Scientist: The target is a four-helix bundle copper-binding protein from Halobacillus.

Target sequence: MANKSKDILLKKSNLLKECGDAYRYAVEVISKDSPTAEVICRSSAEICQNCAEECVDLESASSSKDPTYDMCLEYASLCEELLNYVHVTDKVKIEKTM

Starting nanobody: QVKLQQSGGGLVQPGGSLRLSCAASESVSSLSGMGWYRQAPGNQRELVATIIADGLLVYADSVKGRFTISRDNAKNTVYLQMNNLEPGDTAVYYCNLRVPKGRGDYEDYWGQGTQVTVSS

All structures and binding outcomes here are computed predictions, not measurements.

The first step is A53→P in the binder's CDR2, numbering sequentially along each chain. A53 rests against target Y23 and L78. Is the proline version predicted to be a better binder?

Colleague: Yes, and it becomes the reference. P53 stays against L78, and its backbone hydrogen-bonds to Y23, a bond previously made by binder I52. Binder D54 also settles against target R24. The rigid ring may hold the loop in a shape that suits this surface.

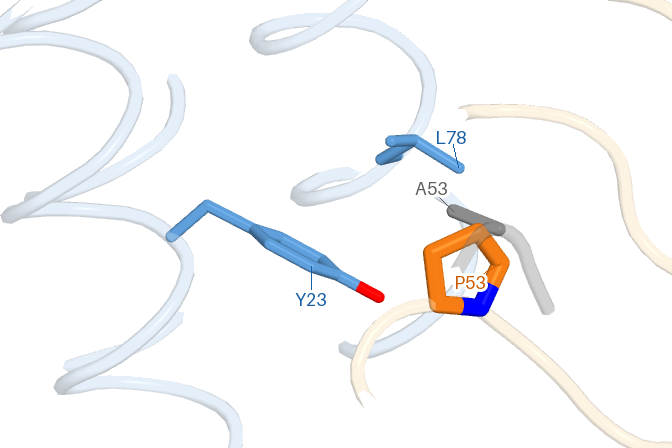
A53→P beside target Y23 and L78, with the old side chain gray, the new one orange and target residues blue. The close-ups each come from a single predicted structure, whose polar contacts are dashed; a bond that most other predictions lack is treated as absent in the text.

Scientist: Do L56→P and Y59→Q in CDR2 improve predicted recognition? L56 lies against target V27, I30 and I94, and Y59 pairs backbones with target K93.

Colleague: No, predicted recognition worsens sharply, so the reference stays. The binder shifts, P56 moves to target L82 and Y85, and Q59 has no lasting contact. Proline lacks a backbone NH and may distort the stretch running along the target's strand, though either mutation could be responsible.

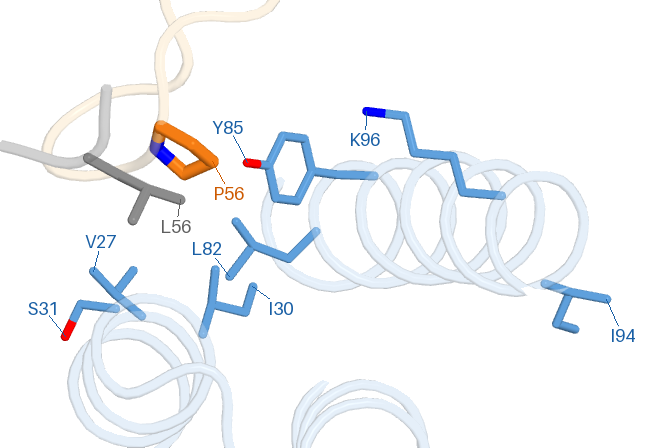
L56→P with target V27, I30, L82, Y85 and I94.

Scientist: Do P53→G and, in CDR3, K101→R disrupt the modelled association? P53 contacts target Y23 and L78, while K101 has no stable partner.

Colleague: No, it is about unchanged, and neither is kept. G53 only grazes those residues, and R101 finds no partner either. New backbone hydrogen bonds from CDR2 to target Y23 and T97 may offset the lost packing.

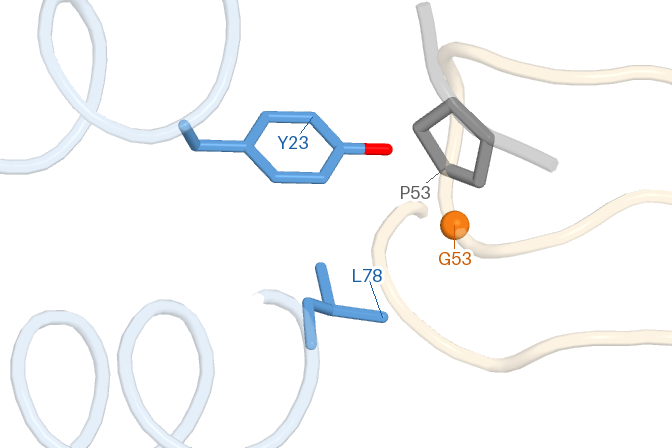
P53→G with target Y23 and L78.

Scientist: V58 in CDR2 nestles against target Y85, V92 and I94. Does V58→A push the predicted affinity up or down?

Colleague: Down, so valine stays. A58 reaches only Y85. A methyl group is probably too small to span the hydrophobic patch between the target's helix and strand.

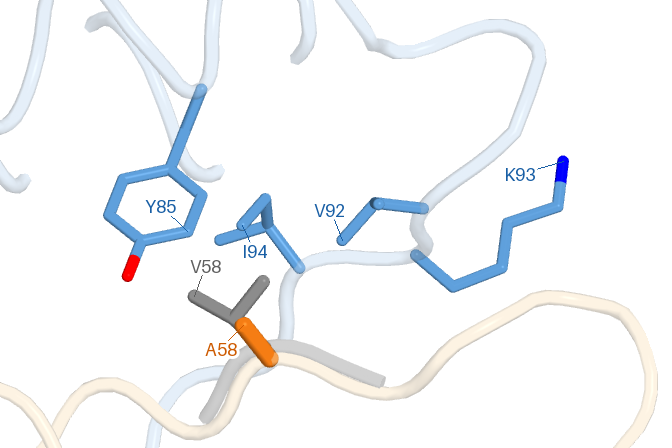
V58→A with target Y85, V92, K93 and I94.

Scientist: Next door, L57 pairs backbones with target E95 and leans on E95 and T97. Does L57→V raise, lower or preserve predicted binding?

Colleague: It lowers it, and leucine is retained. V57 keeps the backbone bond and the T97 contact but no longer packs against E95. Leucine's extra reach seems useful for covering the strand.

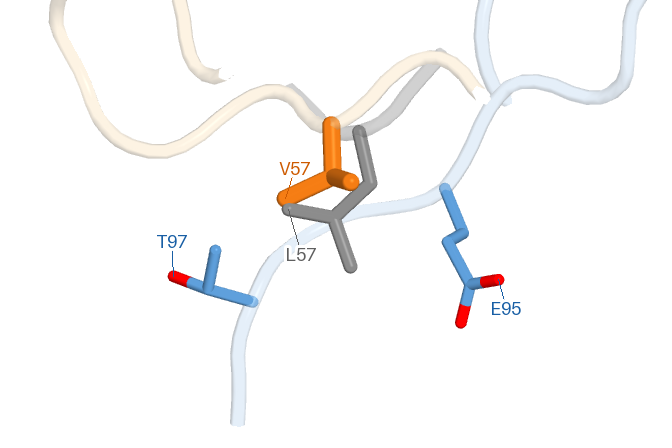
L57→V with target E95 and T97.

Scientist: What is the net effect of P100→S and R103→E in CDR3? P100 sits against target E74, and R103 just brushes target Y69 and L73.

Colleague: A large predicted loss, so both are dropped. S100 makes only glancing contacts, although the E103 backbone bonds to target S77. Lost packing could be the cause, as could bringing negative charge to a helix bearing E74, E80 and E81.

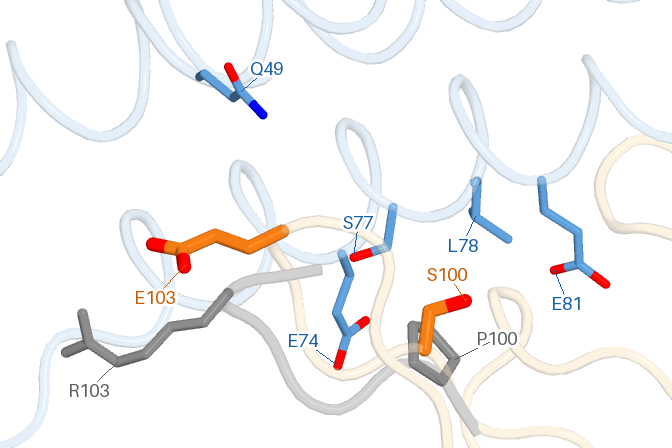
R103→E and P100→S with target Q49, E74, S77, L78 and E81, the old binder laid onto the new pose.

Scientist: Is a version with P100→L and G102→E expected to beat the reference? P100 contacts target E74, and G102 has no consistent contact.

Colleague: No, it is predicted to be a much poorer binder and is discarded. L100 touches target E74 and L78, but E102 lands near target D70. Repulsion between those acids is a plausible cause, though the mutations aren't separated.

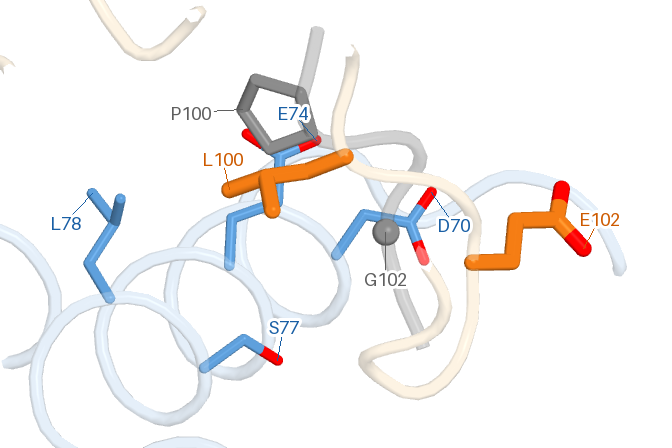
P100→L and G102→E with target D70, E74, S77 and L78.

Scientist: In CDR3, R98 forms a salt bridge with target E81, and Y106 lies on target S77, hydrogen-bonding to its backbone. Do R98→M and Y106→L improve predicted recognition?

Colleague: No, it worsens greatly, and the reference stands. The binder can't be placed reliably, so the new contacts are unknown. Neither replacement can supply the original polar interaction, which may explain the loss.

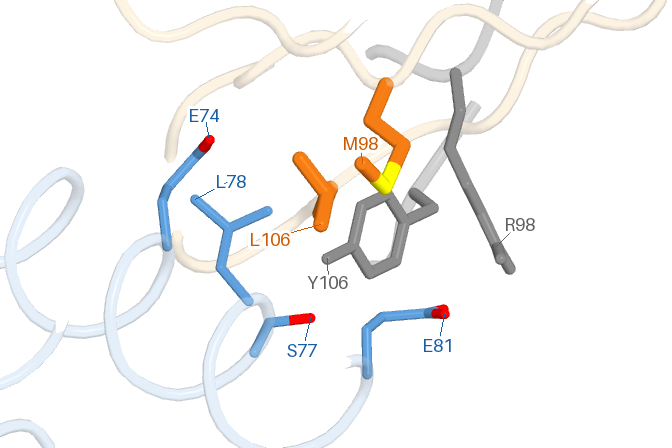
Y106→L and R98→M with target E74, S77, L78 and E81.

Scientist: Do I52→L in CDR2 and P100→Y disrupt the modelled association? I52 touches target E81 and Y85, and P100 touches target E74.

Colleague: No, they promote it in the model, giving a new reference. L52 keeps Y85, while Y100 lies across target S77, L78 and E81. Binder G104 gains a backbone bond to target E80. The broad ring probably covers the helix better, but the credit belongs to the pair.

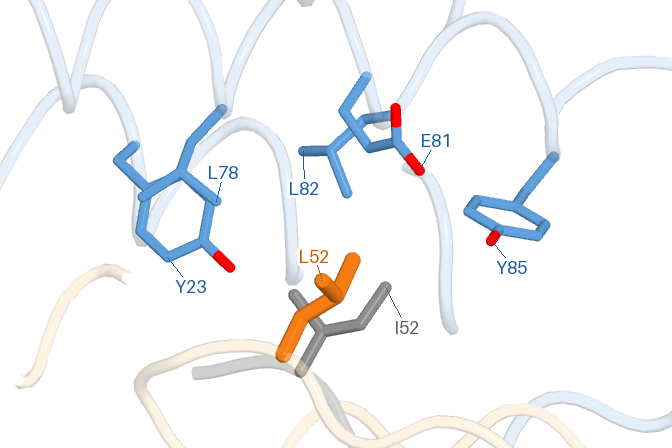
I52→L with target Y23, L78, E81, L82 and Y85.

Scientist: Does R98→Y alone, replacing the binder's salt-bridge partner for target E81, move predicted affinity up or down?

Colleague: Far down, so arginine stays. No dependable binding arrangement emerges. As this is a single mutation, it points to R98 itself, most likely its positive charge facing E81.

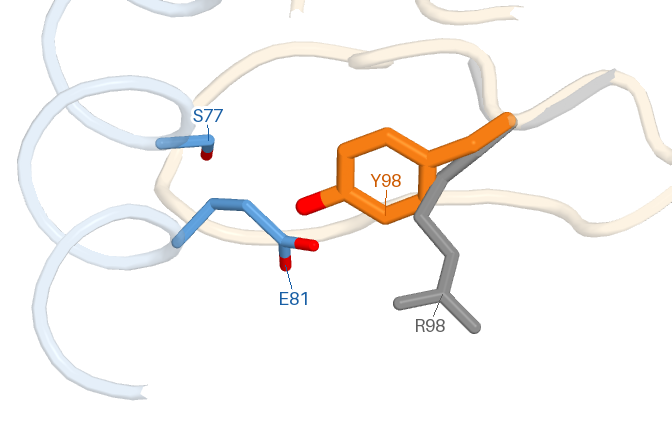
R98→Y with target S77 and E81, the variant laid onto the earlier design's pose.

Scientist: T50 in CDR2 lightly touches target Y85, and K101 lightly touches target S77. Do T50→F and K101→N raise, lower or preserve predicted binding?

Colleague: They lower it steeply and are not kept. The binder's placement is uncertain, and such faint original contacts don't explain the loss. Phenylalanine might crowd the interface, or the lysine's charge might help near the acidic helix.

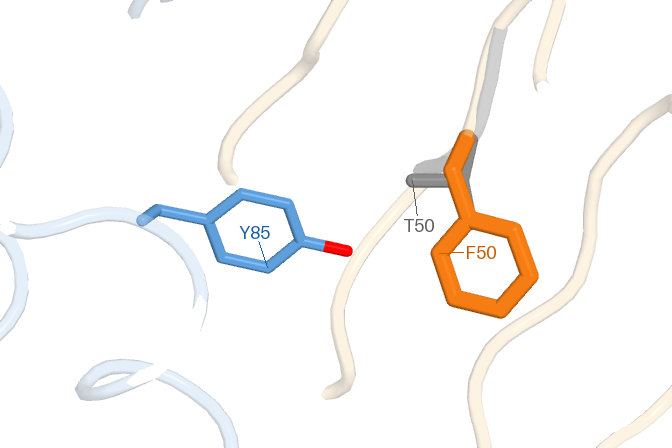
T50→F with target Y85, the variant laid onto the earlier design's pose.

Scientist: What is the net effect of L57→E? The leucine lies over target E95 and T97, with a backbone bond to E95.

Colleague: A heavy predicted loss, with no trustworthy docked structure, so the reference is unchanged. Glutamate would presumably put negative charge beside E95. Together with the valine result, this suggests the position needs both reach and nonpolar character.

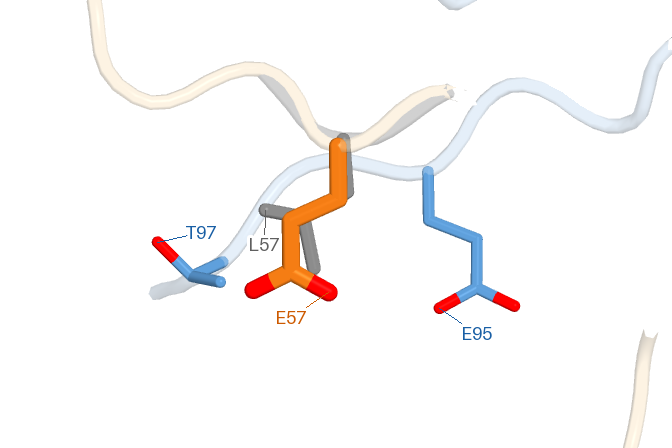
L57→E with target E95 and T97, the variant laid onto the earlier design's pose.

Scientist: The backbone of G104 in CDR3 hydrogen-bonds to target S77 and E80. Is the G104→S version predicted to bind better?

Colleague: Yes, and it is now the reference. S104 keeps the backbone bond to E80 and adds one through its hydroxyl. That small donor suits a carboxylate and apparently outweighs the bonds to S77 lost here and at binder R103.

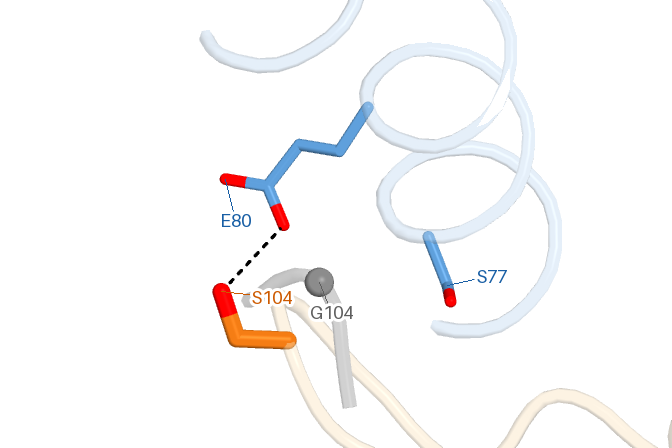
G104→S with target S77 and E80.

Scientist: Do L52→I and S104→Y improve predicted recognition? L52 now only skims target Y23, E81, L82 and Y85, while S104 hydrogen-bonds to target E80.

Colleague: No, it is essentially unaffected, so neither is carried forward. I52 skims the same residues, and Y104 trades hydrogen bonding for packing against E80. New framework salt bridges, binder D61 to target K93 and binder K64 to target E95, may compensate.

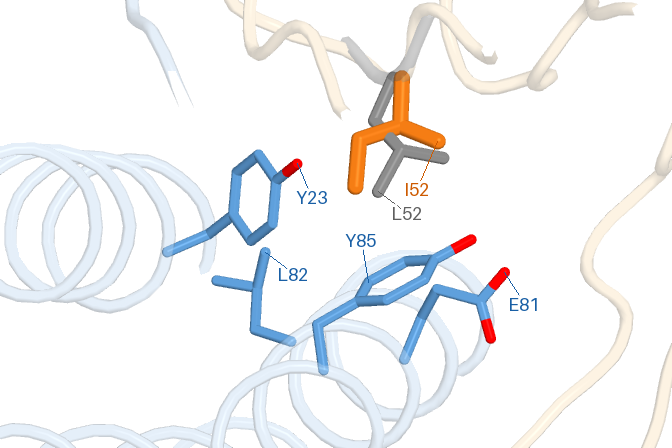
L52→I with target Y23, E81, L82 and Y85.

Scientist: In CDR2, D54 rests on target Y23 and R24, and G55 bonds through its backbone to target T97. Do D54→L and G55→E disrupt the modelled association?

Colleague: No, it is predicted to strengthen, and both join the reference. L54 contacts the same residues, perhaps better suited to the tyrosine ring and the arginine's nonpolar stem. E55 keeps the backbone pairing and adds packing against T97. The D61 and K64 salt bridges appear here too, and framework L47 meets target Y85, so the gain may have several sources.

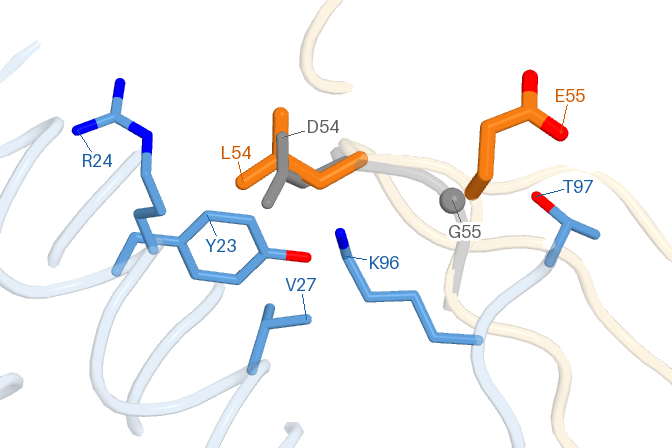
D54→L and G55→E with target Y23, R24, V27, K96 and T97.

Scientist: In this reference, R98 still pairs with target E81. Which way does R98→Y push predicted affinity now?

Colleague: Sharply down again, and it is set aside. The binder once more has no reliable position. The gains elsewhere don't seem to replace that salt bridge.

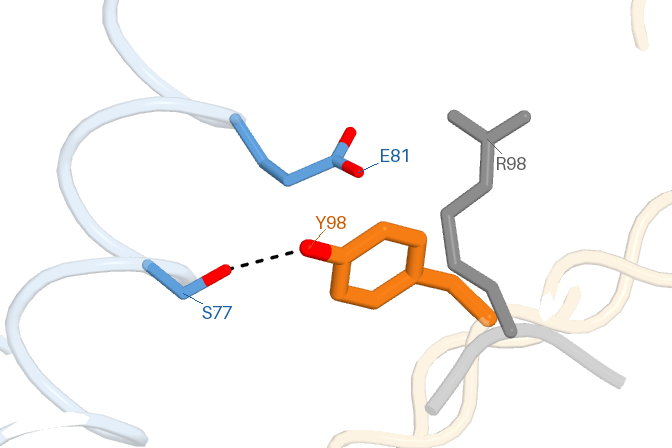
R98→Y with target S77 and E81.

Scientist: Do L56→S and R103→Q raise, lower or preserve predicted binding? L56 sits among target V27, I30, L82 and I94. R103 now lies along target Q49, A76 and E80, forming a salt bridge with E80.

Colleague: They lower it greatly, so both original residues stay. The modelled complex is too uncertain to read contacts from. Serine would leave a hydrophobic pocket underfilled and glutamine would remove a charge pair, and either might be enough.

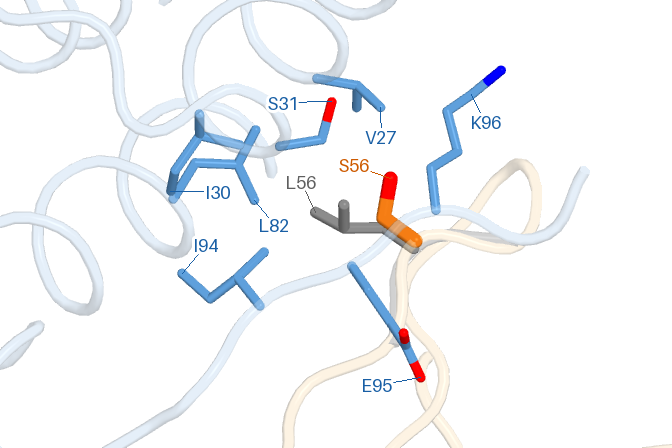
L56→S with target V27, I30, L82 and I94, the variant laid onto the earlier design's pose.

Scientist: What is the net effect of reverting with P53→A and E55→G? P53 contacts target Y23 and L78, and E55 contacts target T97.

Colleague: A predicted loss, so the reference holds. A53 keeps the same contacts, and G55 keeps the backbone pairing but loses the packing on T97. Binder L56 also slips from target I30 and L82, suggesting that a more flexible loop seats it less well.

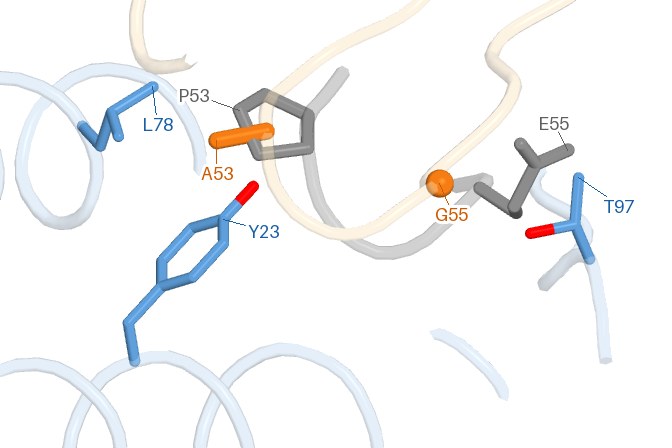
P53→A and E55→G with target Y23, L78 and T97.

Scientist: L52 rests against target Y85. Is the L52→A version expected to bind better?

Colleague: No, much worse in the prediction, and leucine remains. A52 scarcely reaches target Y23 and Y85, and binder L31, L47 and L56 lose contact with target E74, Y85 and I30, respectively. Since leucine and isoleucine both appear tolerated, hydrophobic bulk here probably supports the surrounding interface.

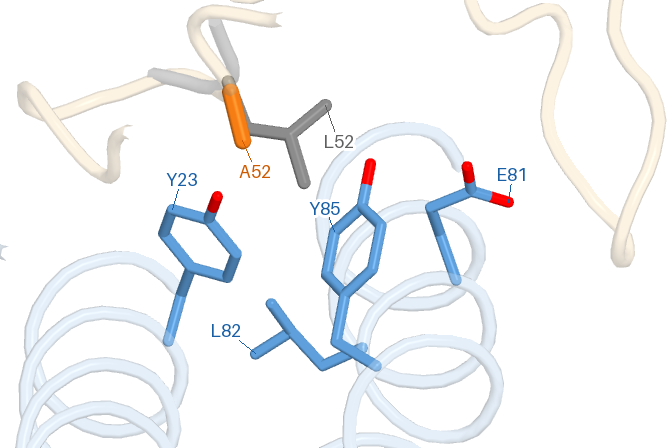
L52→A with target Y23, E81, L82 and Y85.

Scientist: Which design comes out best overall?

Colleague: The one carrying I52→L, A53→P, D54→L, G55→E, P100→Y and G104→S. It is predicted to bind far better than the starting nanobody, with a confidently modelled interface.

Final sequence: QVKLQQSGGGLVQPGGSLRLSCAASESVSSLSGMGWYRQAPGNQRELVATILPLELLVYADSVKGRFTISRDNAKNTVYLQMNNLEPGDTAVYYCNLRVYKGRSDYEDYWGQGTQVTVSS

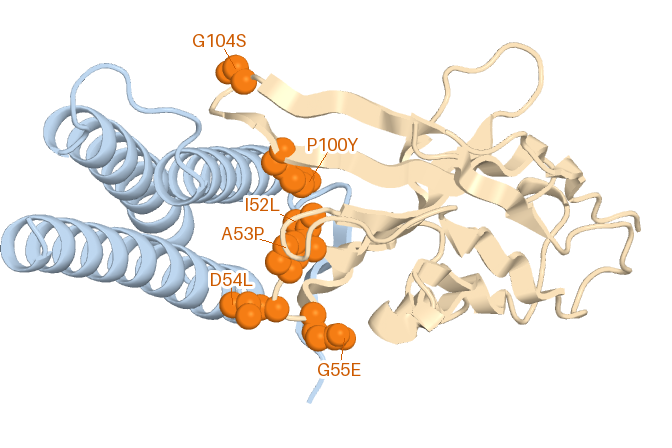
The whole final complex, with the target pale blue, the binder pale orange and side chains that differ from the start as orange spheres.

Scientist: So what does this target want from a binder?

Colleague: The predictions favor a hydrophobic CDR2 that pairs its backbone with the target's K93 to T97 stretch. That means leucine or isoleucine at binder 52 near target Y85, L56 in the pocket of target V27, I30, L82 and I94, L57 over target E95, and V58 against target Y85, V92 and I94. Binder P53, with L54 and E55 as a pair, suits the surface around target Y23 and T97.

In CDR3, they favor positive charges and hydrogen-bond donors facing the acidic helix. The clearest case is binder R98 at target E81, followed by S104 at target E80. Binder R103 beside target E80 and an aromatic Y100 over target S77, L78 and E81 also fit, though neither was changed alone.

The predictions argue against shrinking binder 52, 57 or 58, replacing R98 with an uncharged residue, or putting an acid at 57. With less certainty, because they came in pairs, they also disfavor proline or serine at 56, phenylalanine at 50, and acids at 102 or 103.